Engineer: How does an antibody grip a surface where greasy side chains on a strand and helices lie among charged and polar ones? The target is the addiction module toxin RelE from the Patescibacteria group, and the binder is an antibody Fv.

Target: MINIMQIILRPSFKKGYKKLSKRLQEKADQKLTIFVGEPFAKILNNHELHDEYAGCRSVNVTGDCRAIYYMKGSVAVFIRIGTHSELFGR

Starting design: VH: EVQLVQSGAEVKKPGESLKISCKGSGYTSTMYLIGWVRQMPGKGLEWMGIIKTGLGWTRYSPSFQGQVTISADKSITTAYLQWSSLKASDTAMYYCARLILLTNKIYWGQGTLVTVSS VL: DIVMTQTPLSSPVTLGQPASISCRSSQSIGGDDSPLSLSWLQQRPGQPPRLLIYDISNRFSGVPDRFSGSGAGTDFTLKISRVEAEDVGVYYCMQHSTDTATFGGGTKVEIK

Computed backbone of the complex, before any changes:
């Protein structure tokens, strides 16, 4: 059973969100609304991350655009959103 | 563009039931955060509670718990506020508000005036 | 429960002069670990509330730049740099999360 989940949006997430196209912002709105109600819905591909994001998880906005969060108790703290290359490429 | 359209004004007697509606549209997903707000004549805004329309999950302000029911239809575009037995003290303007999760933007309905008198 | 304390209750202002409205919360808003957001609403006479400022300082679409929001922690301010006739109404601060919200008591802005 999934309860209503609170989220925190860190400044780094908000900055990445503002850089997204309008279309991607709309998709992010849709996917993260699903996340709050069903965080492990198949469409989100919610999975653990490793290495530089150890302790964090990823959810898909699109195949390429991802949102990164970690759990603090029952609260999901979103820290980044962007394309795979923006988040993981260096 | 996000729009919230509420059902029309109601004139009721004490003891009657009532269900008013708030229909949302826009670019966002089919799951919305919809809140209800009471404004008694000449008074400020009071938060009543919130629903995630797709999941039907609700949270009520303590002073409204057990006093009203917030619900939504399965199409997840309409939220409802209902009373099983109206009181004269329920006379007020009722607004719905759509809270956007990722931007914290808020969109407001036009209001539904409910008048409860003998 | 979070309490939002808003001052002043009434702000009569000469046309063209500034107005400043204060909102104090019983808990910190907008910090790294806070799920709370702070908004400012305008309610013109006979009309529904409308969003002016979201996330403390962001003007909503169509809101003139004479409106600005600022603050941190528990203290927040809405400023109107030059009050116009169309600014008459009641202003509310609002804190909210995905679960709850509360409003300040409101500040009536009027032309004297």
């Amino acid at each position: 059973m999934i309860n209503i989940m609170q989220i925190i949006l860190r400044p780094s997430f908000k900055k990445g969100y503002k850089k997204l196209s309008k279309r991607l912002q709309e998709k992010a709105d849709q996917k993260l609304t699903i996340f709050v109600g069903e965080p492990f819905a198949k469409i989100l591909n919610n999975h653990e991350l490793h290495d530089e994001y150890a302790g964090c998880r990823s959810v898909n906005v699109t195949g390429d655009c991802r949102a990164i969060y970690y759990m603090k108790g029952s609260v999901a703290v979103f820290i980044r959103i962007g394309t795979h290359s923006e988040l993981f490429g260096r | 563009e996000v729009q919230l359209v509420q059902s029309g004004a109601e004139v009721k007697k004490p003891g009657e039931s009532l269900k008013i509606s708030c229909k949302g549209s826009g670019y966002t997903s089919t799951m919305y955060l919809i809140g209800w707000v009471r404004q008694m004549p000449g008074k400020g805004l009071e938060w009543m509670g919130i629903i995630k329309t797709g999941l039907g999950w609700t949270r009520y302000s303590p002073s409204f718990q057990g006093q009203v029911t917030i619900s939504a239809d399965k199409s997840i575009t309409t939220a409802y506020l209902q009373w099983s037995s109206l009181k004269a003290s329920d006379t007020a303007m009722y607004y719905c508000a759509r809270l956007i999760l990722l931007t914290n933007k808020i969109y407001w309905g036009q209001g539904t005036l409910v008048t409860v008198s003998s | 429960d979070i309490v939002m304390t808003q001052t002043p209750l009434s702000s009569p202002v000469t046309l063209g002069q500034p107005a400043s409205i204060s909102c104090r919360s019983s808990q910190s808003i907008g910090g790294d670990d806070s799920p709370l957001s702070l908004s400012w609403l305008q309610q013109r006479p006979g009309q529904p509330p409308r969003l002016l400022i979201y996330d403390i300082s962001n003007r909503f679409s169509g809101v003139p730049d004479r409106f600005s929001g600022s603050g941190a922690g528990t203290d927040f301010t809405l400023k109107i740099s030059r009050v116009e006739a169309e600014d008459v109404g009641v202003y509310y601060c609002m804190q909210h999360s995905t679960d709850t919200a509360t409003f300040g008591g409101g500040t009536k802005v009027e032309i004297k």

Analyst: Every structure and binding outcome here is computed by a prediction model, not measured. Residues are numbered sequentially along each chain, without an antibody numbering scheme.

Engineer: Heavy-chain Y27 in CDR-H1 lies against target E26 and D29, hydrogen-bonding to D29, while heavy-chain R59 in CDR-H2 has no consistent contact. If I introduce Y27T+R59K, does binding go down?

Analyst: Yes, predicted binding drops, and the starting design remains the running best. The mutant has no reliable placement. Losing the tyrosine's reach may matter, but the two mutations aren't separated.

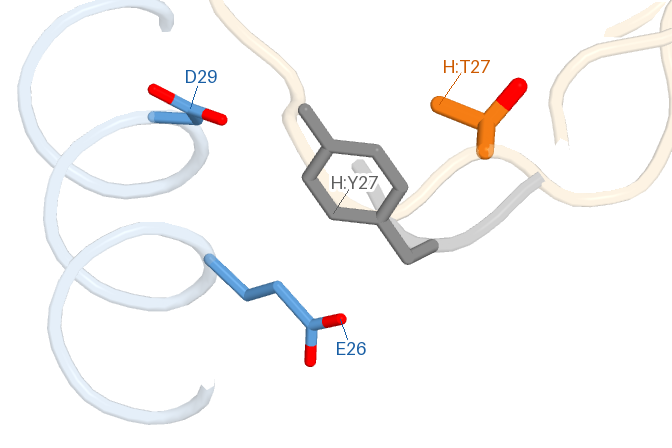
Heavy-chain Y27T overlaid on the earlier pose near target E26 and D29, with the old side chain gray, the new one orange and target residues blue. Dashes in these pictures mark polar contacts in a single prediction; only those that persist from model to model count as bonds in the text.

Engineer: Heavy-chain L102 in CDR-H3 nestles among target L9, F13, Y17, A28, D29 and L32. Tell me plainly whether heavy-chain Y27S+L102N, which also replaces that tyrosine, helps or harms binding.

Analyst: It harms predicted binding, leaving no trustworthy pose. A polar asparagine probably suits that largely hydrophobic patch poorly, though Y27S may share the blame.

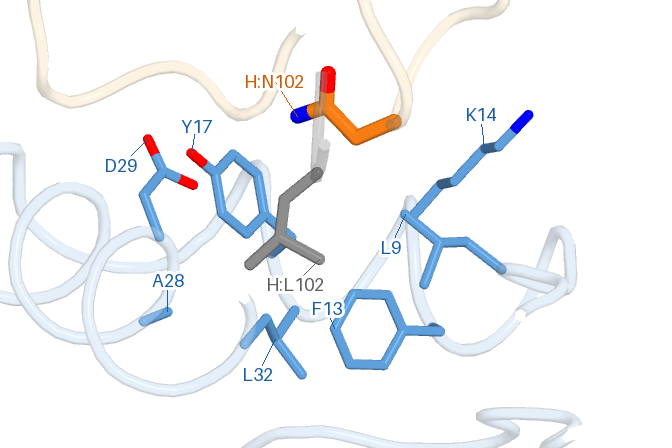
Heavy-chain L102N among target L9, F13, Y17 and L32.

Engineer: Light-chain D99 in CDR-L3 hydrogen-bonds to target Q6. I'm deciding whether to order heavy-chain Y27V + light-chain D99L. Does it bind better or worse than the running best?

Analyst: Worse; modelled binding drops, and the new contacts are uncertain. Y27 is missing from each mutant so far, which suggests it is useful, but always alongside another mutation. D99L can't be judged separately.

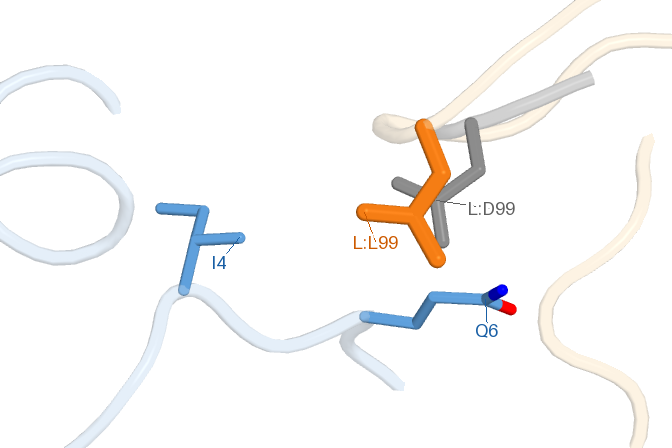
Light-chain D99L beside target I4 and Q6.

Engineer: Heavy-chain L101 in CDR-H3 rests on target I7, L32 and V36. Does L101K reduce how well the binder holds on?

Analyst: Yes, the predicted hold is reduced, and no dependable pose emerges. Lysine would likely bury a charge among hydrocarbon side chains that cannot replace its surrounding water.

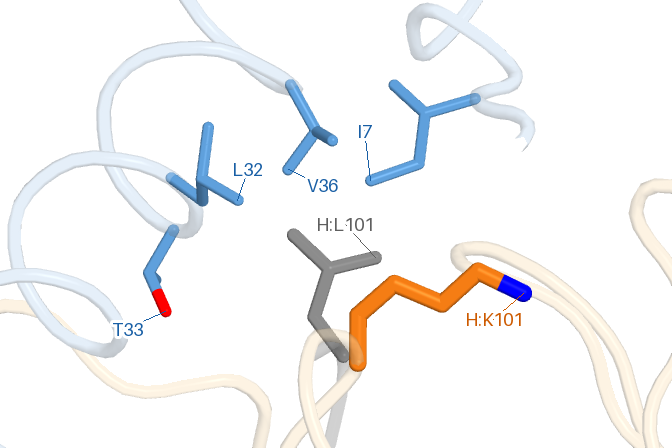
Heavy-chain L101K with target I7, L32, T33 and V36.

Engineer: Heavy-chain M31 in CDR-H1 contacts target T33 and I34, and heavy-chain L55 in CDR-H2 touches target G37. Is M31A+L55S a gain-of-affinity pair?

Analyst: Yes, predicted affinity improves, making this the running best. Alanine keeps the T33 and I34 contacts, and serine meets target E38. Less bulk may let the loop settle against the helix, and serine may suit an acidic neighbour, but neither mutation can take sole credit.

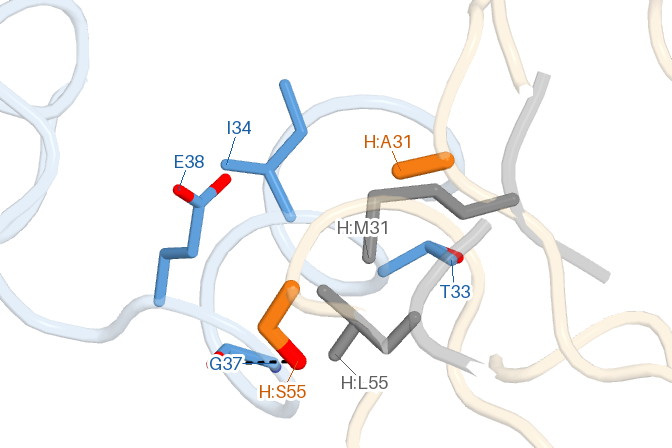
Heavy-chain M31A+L55S with target T33, I34, G37 and E38.

Engineer: Heavy-chain S29 in CDR-H1 touches target Q30, and heavy-chain L102 sits in its patch, now with a backbone hydrogen bond to target D29. Good or bad for binding: S29M+L102F?

Analyst: Bad, with a large predicted loss and no reliable pose. Both side chains grow, so crowding at either is plausible. Phenylalanine keeps leucine's greasiness but is larger and more rigid.

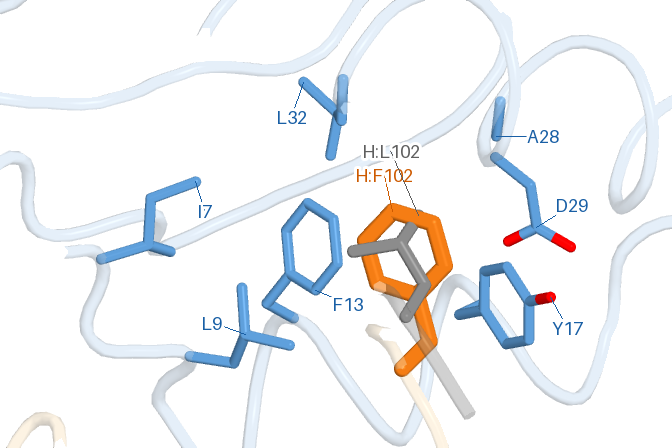
Heavy-chain L102F among target L9, F13, Y17 and L32.

Engineer: Heavy-chain A31 lies against target T33 and I34. So if I introduce A31L, does binding go down?

Analyst: Yes, predicted binding drops sharply, and the binder can't be placed with confidence. Space beside the helix is probably tight. The earlier methionine could perhaps bend away, whereas branched leucine has less freedom.

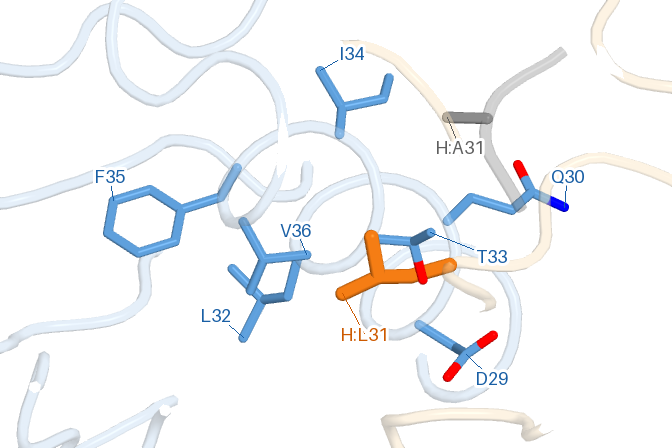
Heavy-chain A31L overlaid on the earlier pose near target Q30, T33 and I34.

Engineer: Heavy-chain L101 now contacts target I7 and L32, with a backbone hydrogen bond to D29, and light-chain D99 still bonds to target Q6. Does L101I+D99Q help or harm?

Analyst: It harms computed binding. Isoleucine touches target I7, T33 and V36, without the L32 contact or D29 bond. Glutamine meets target I4 and Q6 and bonds to the I4 backbone, while light-chain D32 gains packing against target R10. Isoleucine's different branching may cost more than these gains repay, though the pair leaves that unproven.

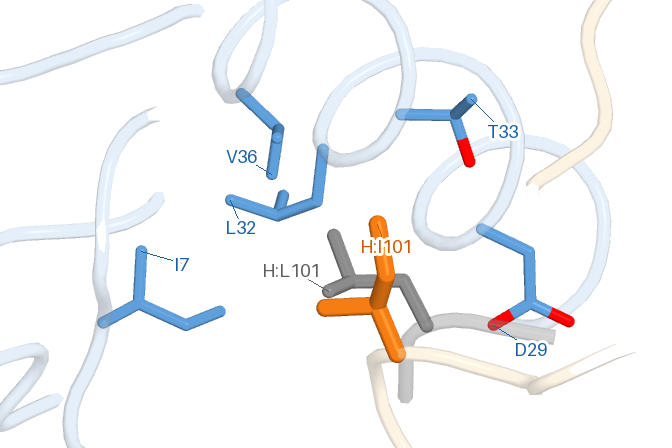
Heavy-chain L101I with target I7, D29, L32, T33 and V36.

Engineer: Light-chain D32 in CDR-L1 makes a backbone hydrogen bond to target R10 and touches P11. Suppose I order heavy-chain L101Y + light-chain D32N, replacing that same leucine. Better or worse than the running best?

Analyst: Far worse in predicted binding, with no credible pose to inspect. Tyrosine may be too bulky for the leucine's seat, but removing the aspartate's charge near R10 could also contribute.

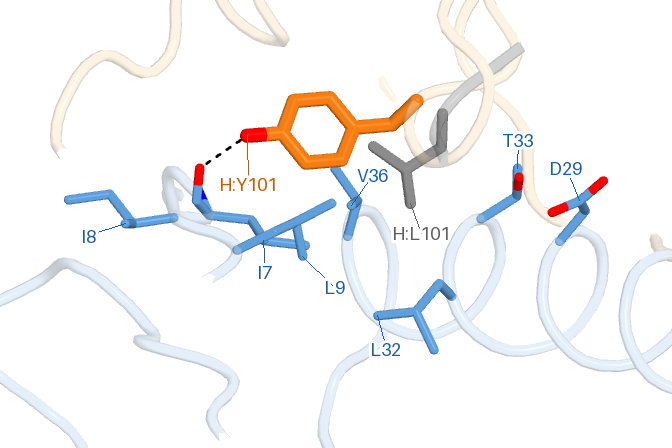
Heavy-chain L101Y near target I7, L9, L32 and V36.

Engineer: Heavy-chain S29 touches target Q30, and light-chain P35 in CDR-L1 rests on target Q6 and I8. Does S29N+P35L loosen the hold?

Analyst: Yes, the modelled hold is greatly reduced, and the pose is uncertain. Proline may keep its loop shaped for the target strand. Alternatively, heavy-chain position 29 may lack room, since both mutants enlarging it fare badly.

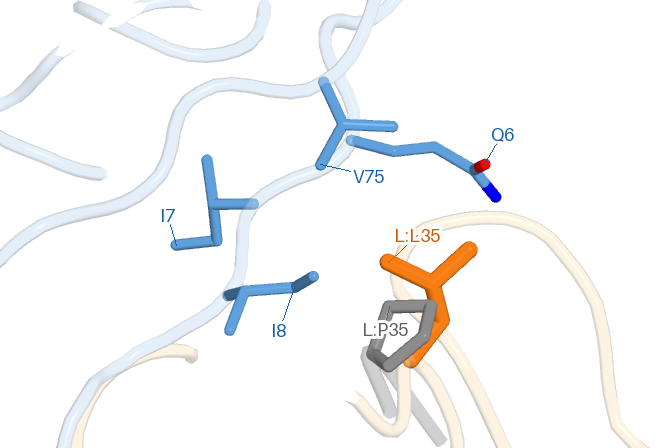
Light-chain P35L beside target Q6, I7 and I8.

Engineer: Light-chain D99 retains its hydrogen bond to target Q6. Is D99I alone a gain-of-affinity mutation?

Analyst: Yes, predicted affinity improves greatly, and this becomes the running best. Isoleucine lies against target M5 and Q6. Elsewhere, heavy-chain K52 gains hydrogen bonds to the target backbone at T33 and I34 and a salt bridge with E38, while light-chain D32 loses its bond to target R10. Nonpolar packing probably serves this spot better than a charge that must shed water. The earlier leucine and glutamine here came with other mutations, which may have masked any benefit.

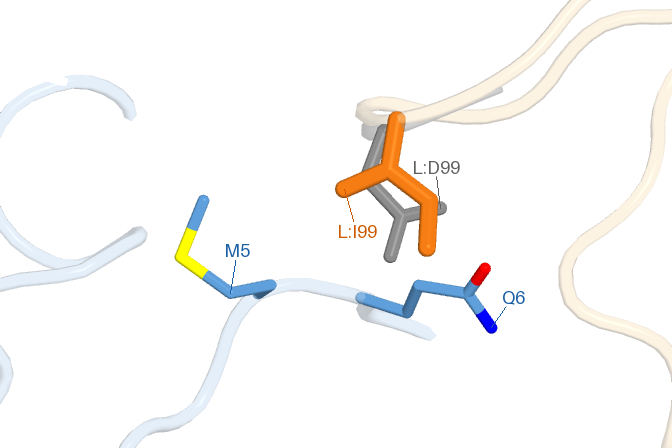
Light-chain D99I with target M5 and Q6.

Engineer: Heavy-chain S55 now just grazes target E38, and heavy-chain L101 contacts target I7, L32 and V36. Good or bad for binding: S55D+L101S?

Analyst: Bad; expected binding falls steeply. Aspartate only brushes target I2, and serine skims I7, L9 and V36. Heavy-chain Y27, W57 and I100 gain contacts, but heavy-chain K52 loses its bonds to target T33 and I34. Serine likely underfills the hydrophobic seat, and aspartate may be repelled by E38.

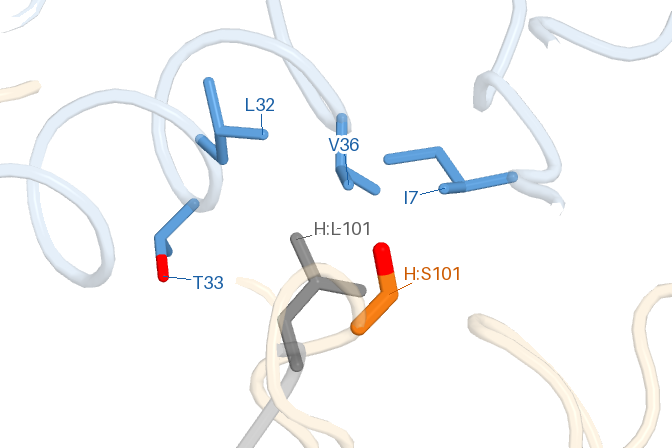
Heavy-chain L101S with target I7, L32, T33 and V36.

Engineer: Heavy-chain K52 in CDR-H2 bonds to the target backbone at T33, I34 and V36, leans on T33 and forms a salt bridge with E38. If I introduce K52H, does binding go down?

Analyst: No, predicted binding goes up, so K52H joins the running best. Histidine fits against target I4, V36 and G37 and bonds to the backbone of T33 and G37. Heavy-chain A31 regains target T33 and I34, and heavy-chain L33 meets target V36. Some contacts go, including the salt bridge from light-chain D33 to target K72. A compact ring that both packs and hydrogen-bonds seems to outweigh lysine's charge pairing.

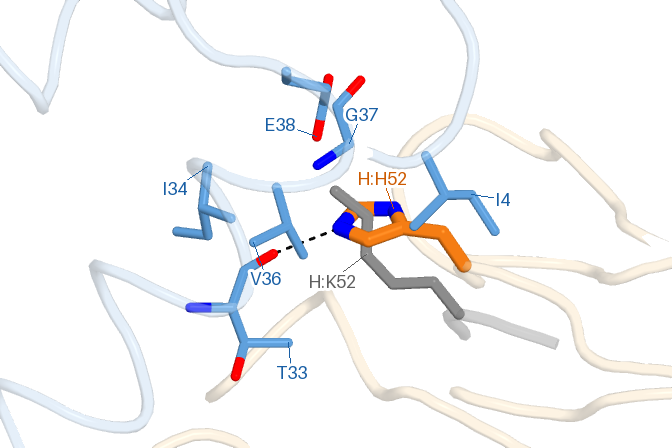
Heavy-chain K52H among target I4, T33, V36, G37 and E38.

Engineer: Heavy-chain G54 in CDR-H2 hardly reaches target E38. Tell me plainly whether G54Y helps or harms.

Analyst: Neither, really, in the prediction, so it isn't carried forward. Tyrosine contacts target I34 and E38, and heavy-chain H52 picks up I34, but heavy-chain L33 and H52 both lose target V36. The gains and losses may cancel.

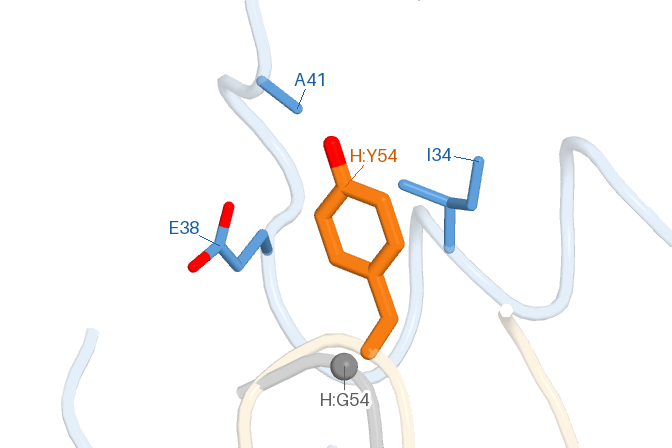
Heavy-chain G54Y near target I34, E38 and A41.

Engineer: Heavy-chain L101 still sits on target I7, L32 and V36. If I order L101W, does it bind better or worse than the running best?

Analyst: Much worse, as predicted. Tryptophan keeps those partners, adds target L9 and F78 and bonds to the L32 backbone. However, heavy-chain L102 loses its backbone bond to target D29, and light-chain S97 its bond to target Q6. The large ring probably displaces its neighbours, so a residue can touch more while the interface fits less well.

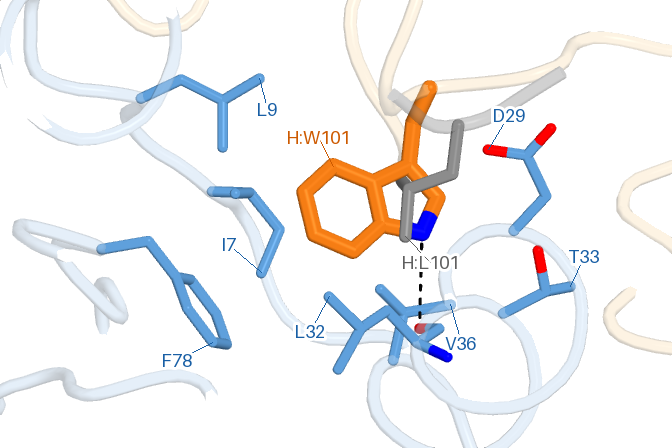
Heavy-chain L101W among target I7, L9, L32, V36 and F78.

Engineer: Heavy-chain Y32 in CDR-H1 makes only glancing contact with target T33. Does Y32H reduce the hold?

Analyst: No, the computed hold is about the same, and the running best stands. Histidine likewise just skirts T33, suggesting that neither ring contributes much.

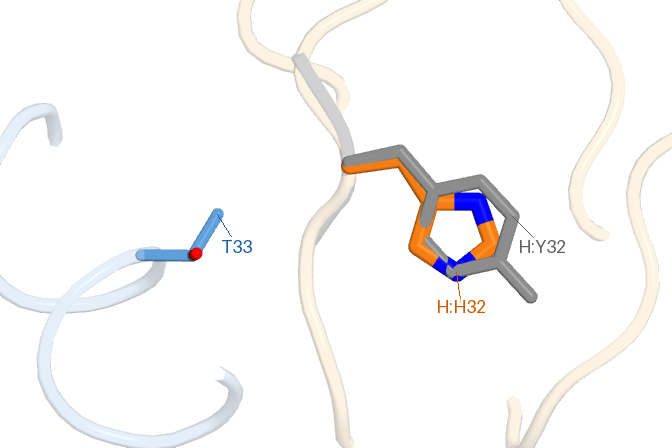
Heavy-chain Y32H beside target T33.

Engineer: Which design comes out best overall?

Analyst: The one with heavy-chain M31A+K52H+L55S and light-chain D99I. Its predicted binding is far better than the starting design's, and its interface is modelled with confidence.

Final design: VH: EVQLVQSGAEVKKPGESLKISCKGSGYTSTAYLIGWVRQMPGKGLEWMGIIHTGSGWTRYSPSFQGQVTISADKSITTAYLQWSSLKASDTAMYYCARLILLTNKIYWGQGTLVTVSS VL: DIVMTQTPLSSPVTLGQPASISCRSSQSIGGDDSPLSLSWLQQRPGQPPRLLIYDISNRFSGVPDRFSGSGAGTDFTLKISRVEAEDVGVYYCMQHSTITATFGGGTKVEIK

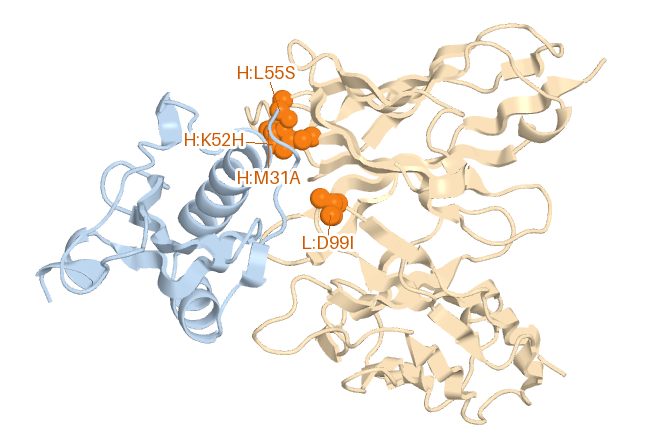
The whole final complex, with the target pale blue, the binder pale orange and side chains that differ from the start as orange spheres.

Engineer: So what does this target want from a binder?

Analyst: The predictions favor leucines at heavy-chain 101 and 102, covering the hydrophobic surface of target I7, L9, F13, L32 and V36. The evidence is firmer at 101, since 102 never changes alone. They also favor a small alanine at heavy-chain 31 against the helix, histidine at heavy-chain 52 for packing and backbone hydrogen bonds, and nonpolar isoleucine at light-chain 99, finally beside target I4 and Q6. Serine at heavy-chain 55, heavy-chain Y27 and light-chain P35 seem worth keeping, on evidence from paired mutations only. Heavy-chain W57 covers the target's first residues and light-chain D33 pairs with target R10, though neither is varied.

The predictions argue against leucine at heavy-chain 31, and against a positive charge, a large ring or probably a much smaller side chain at heavy-chain 101. They favor side chains that match the available space over those that merely add contacts.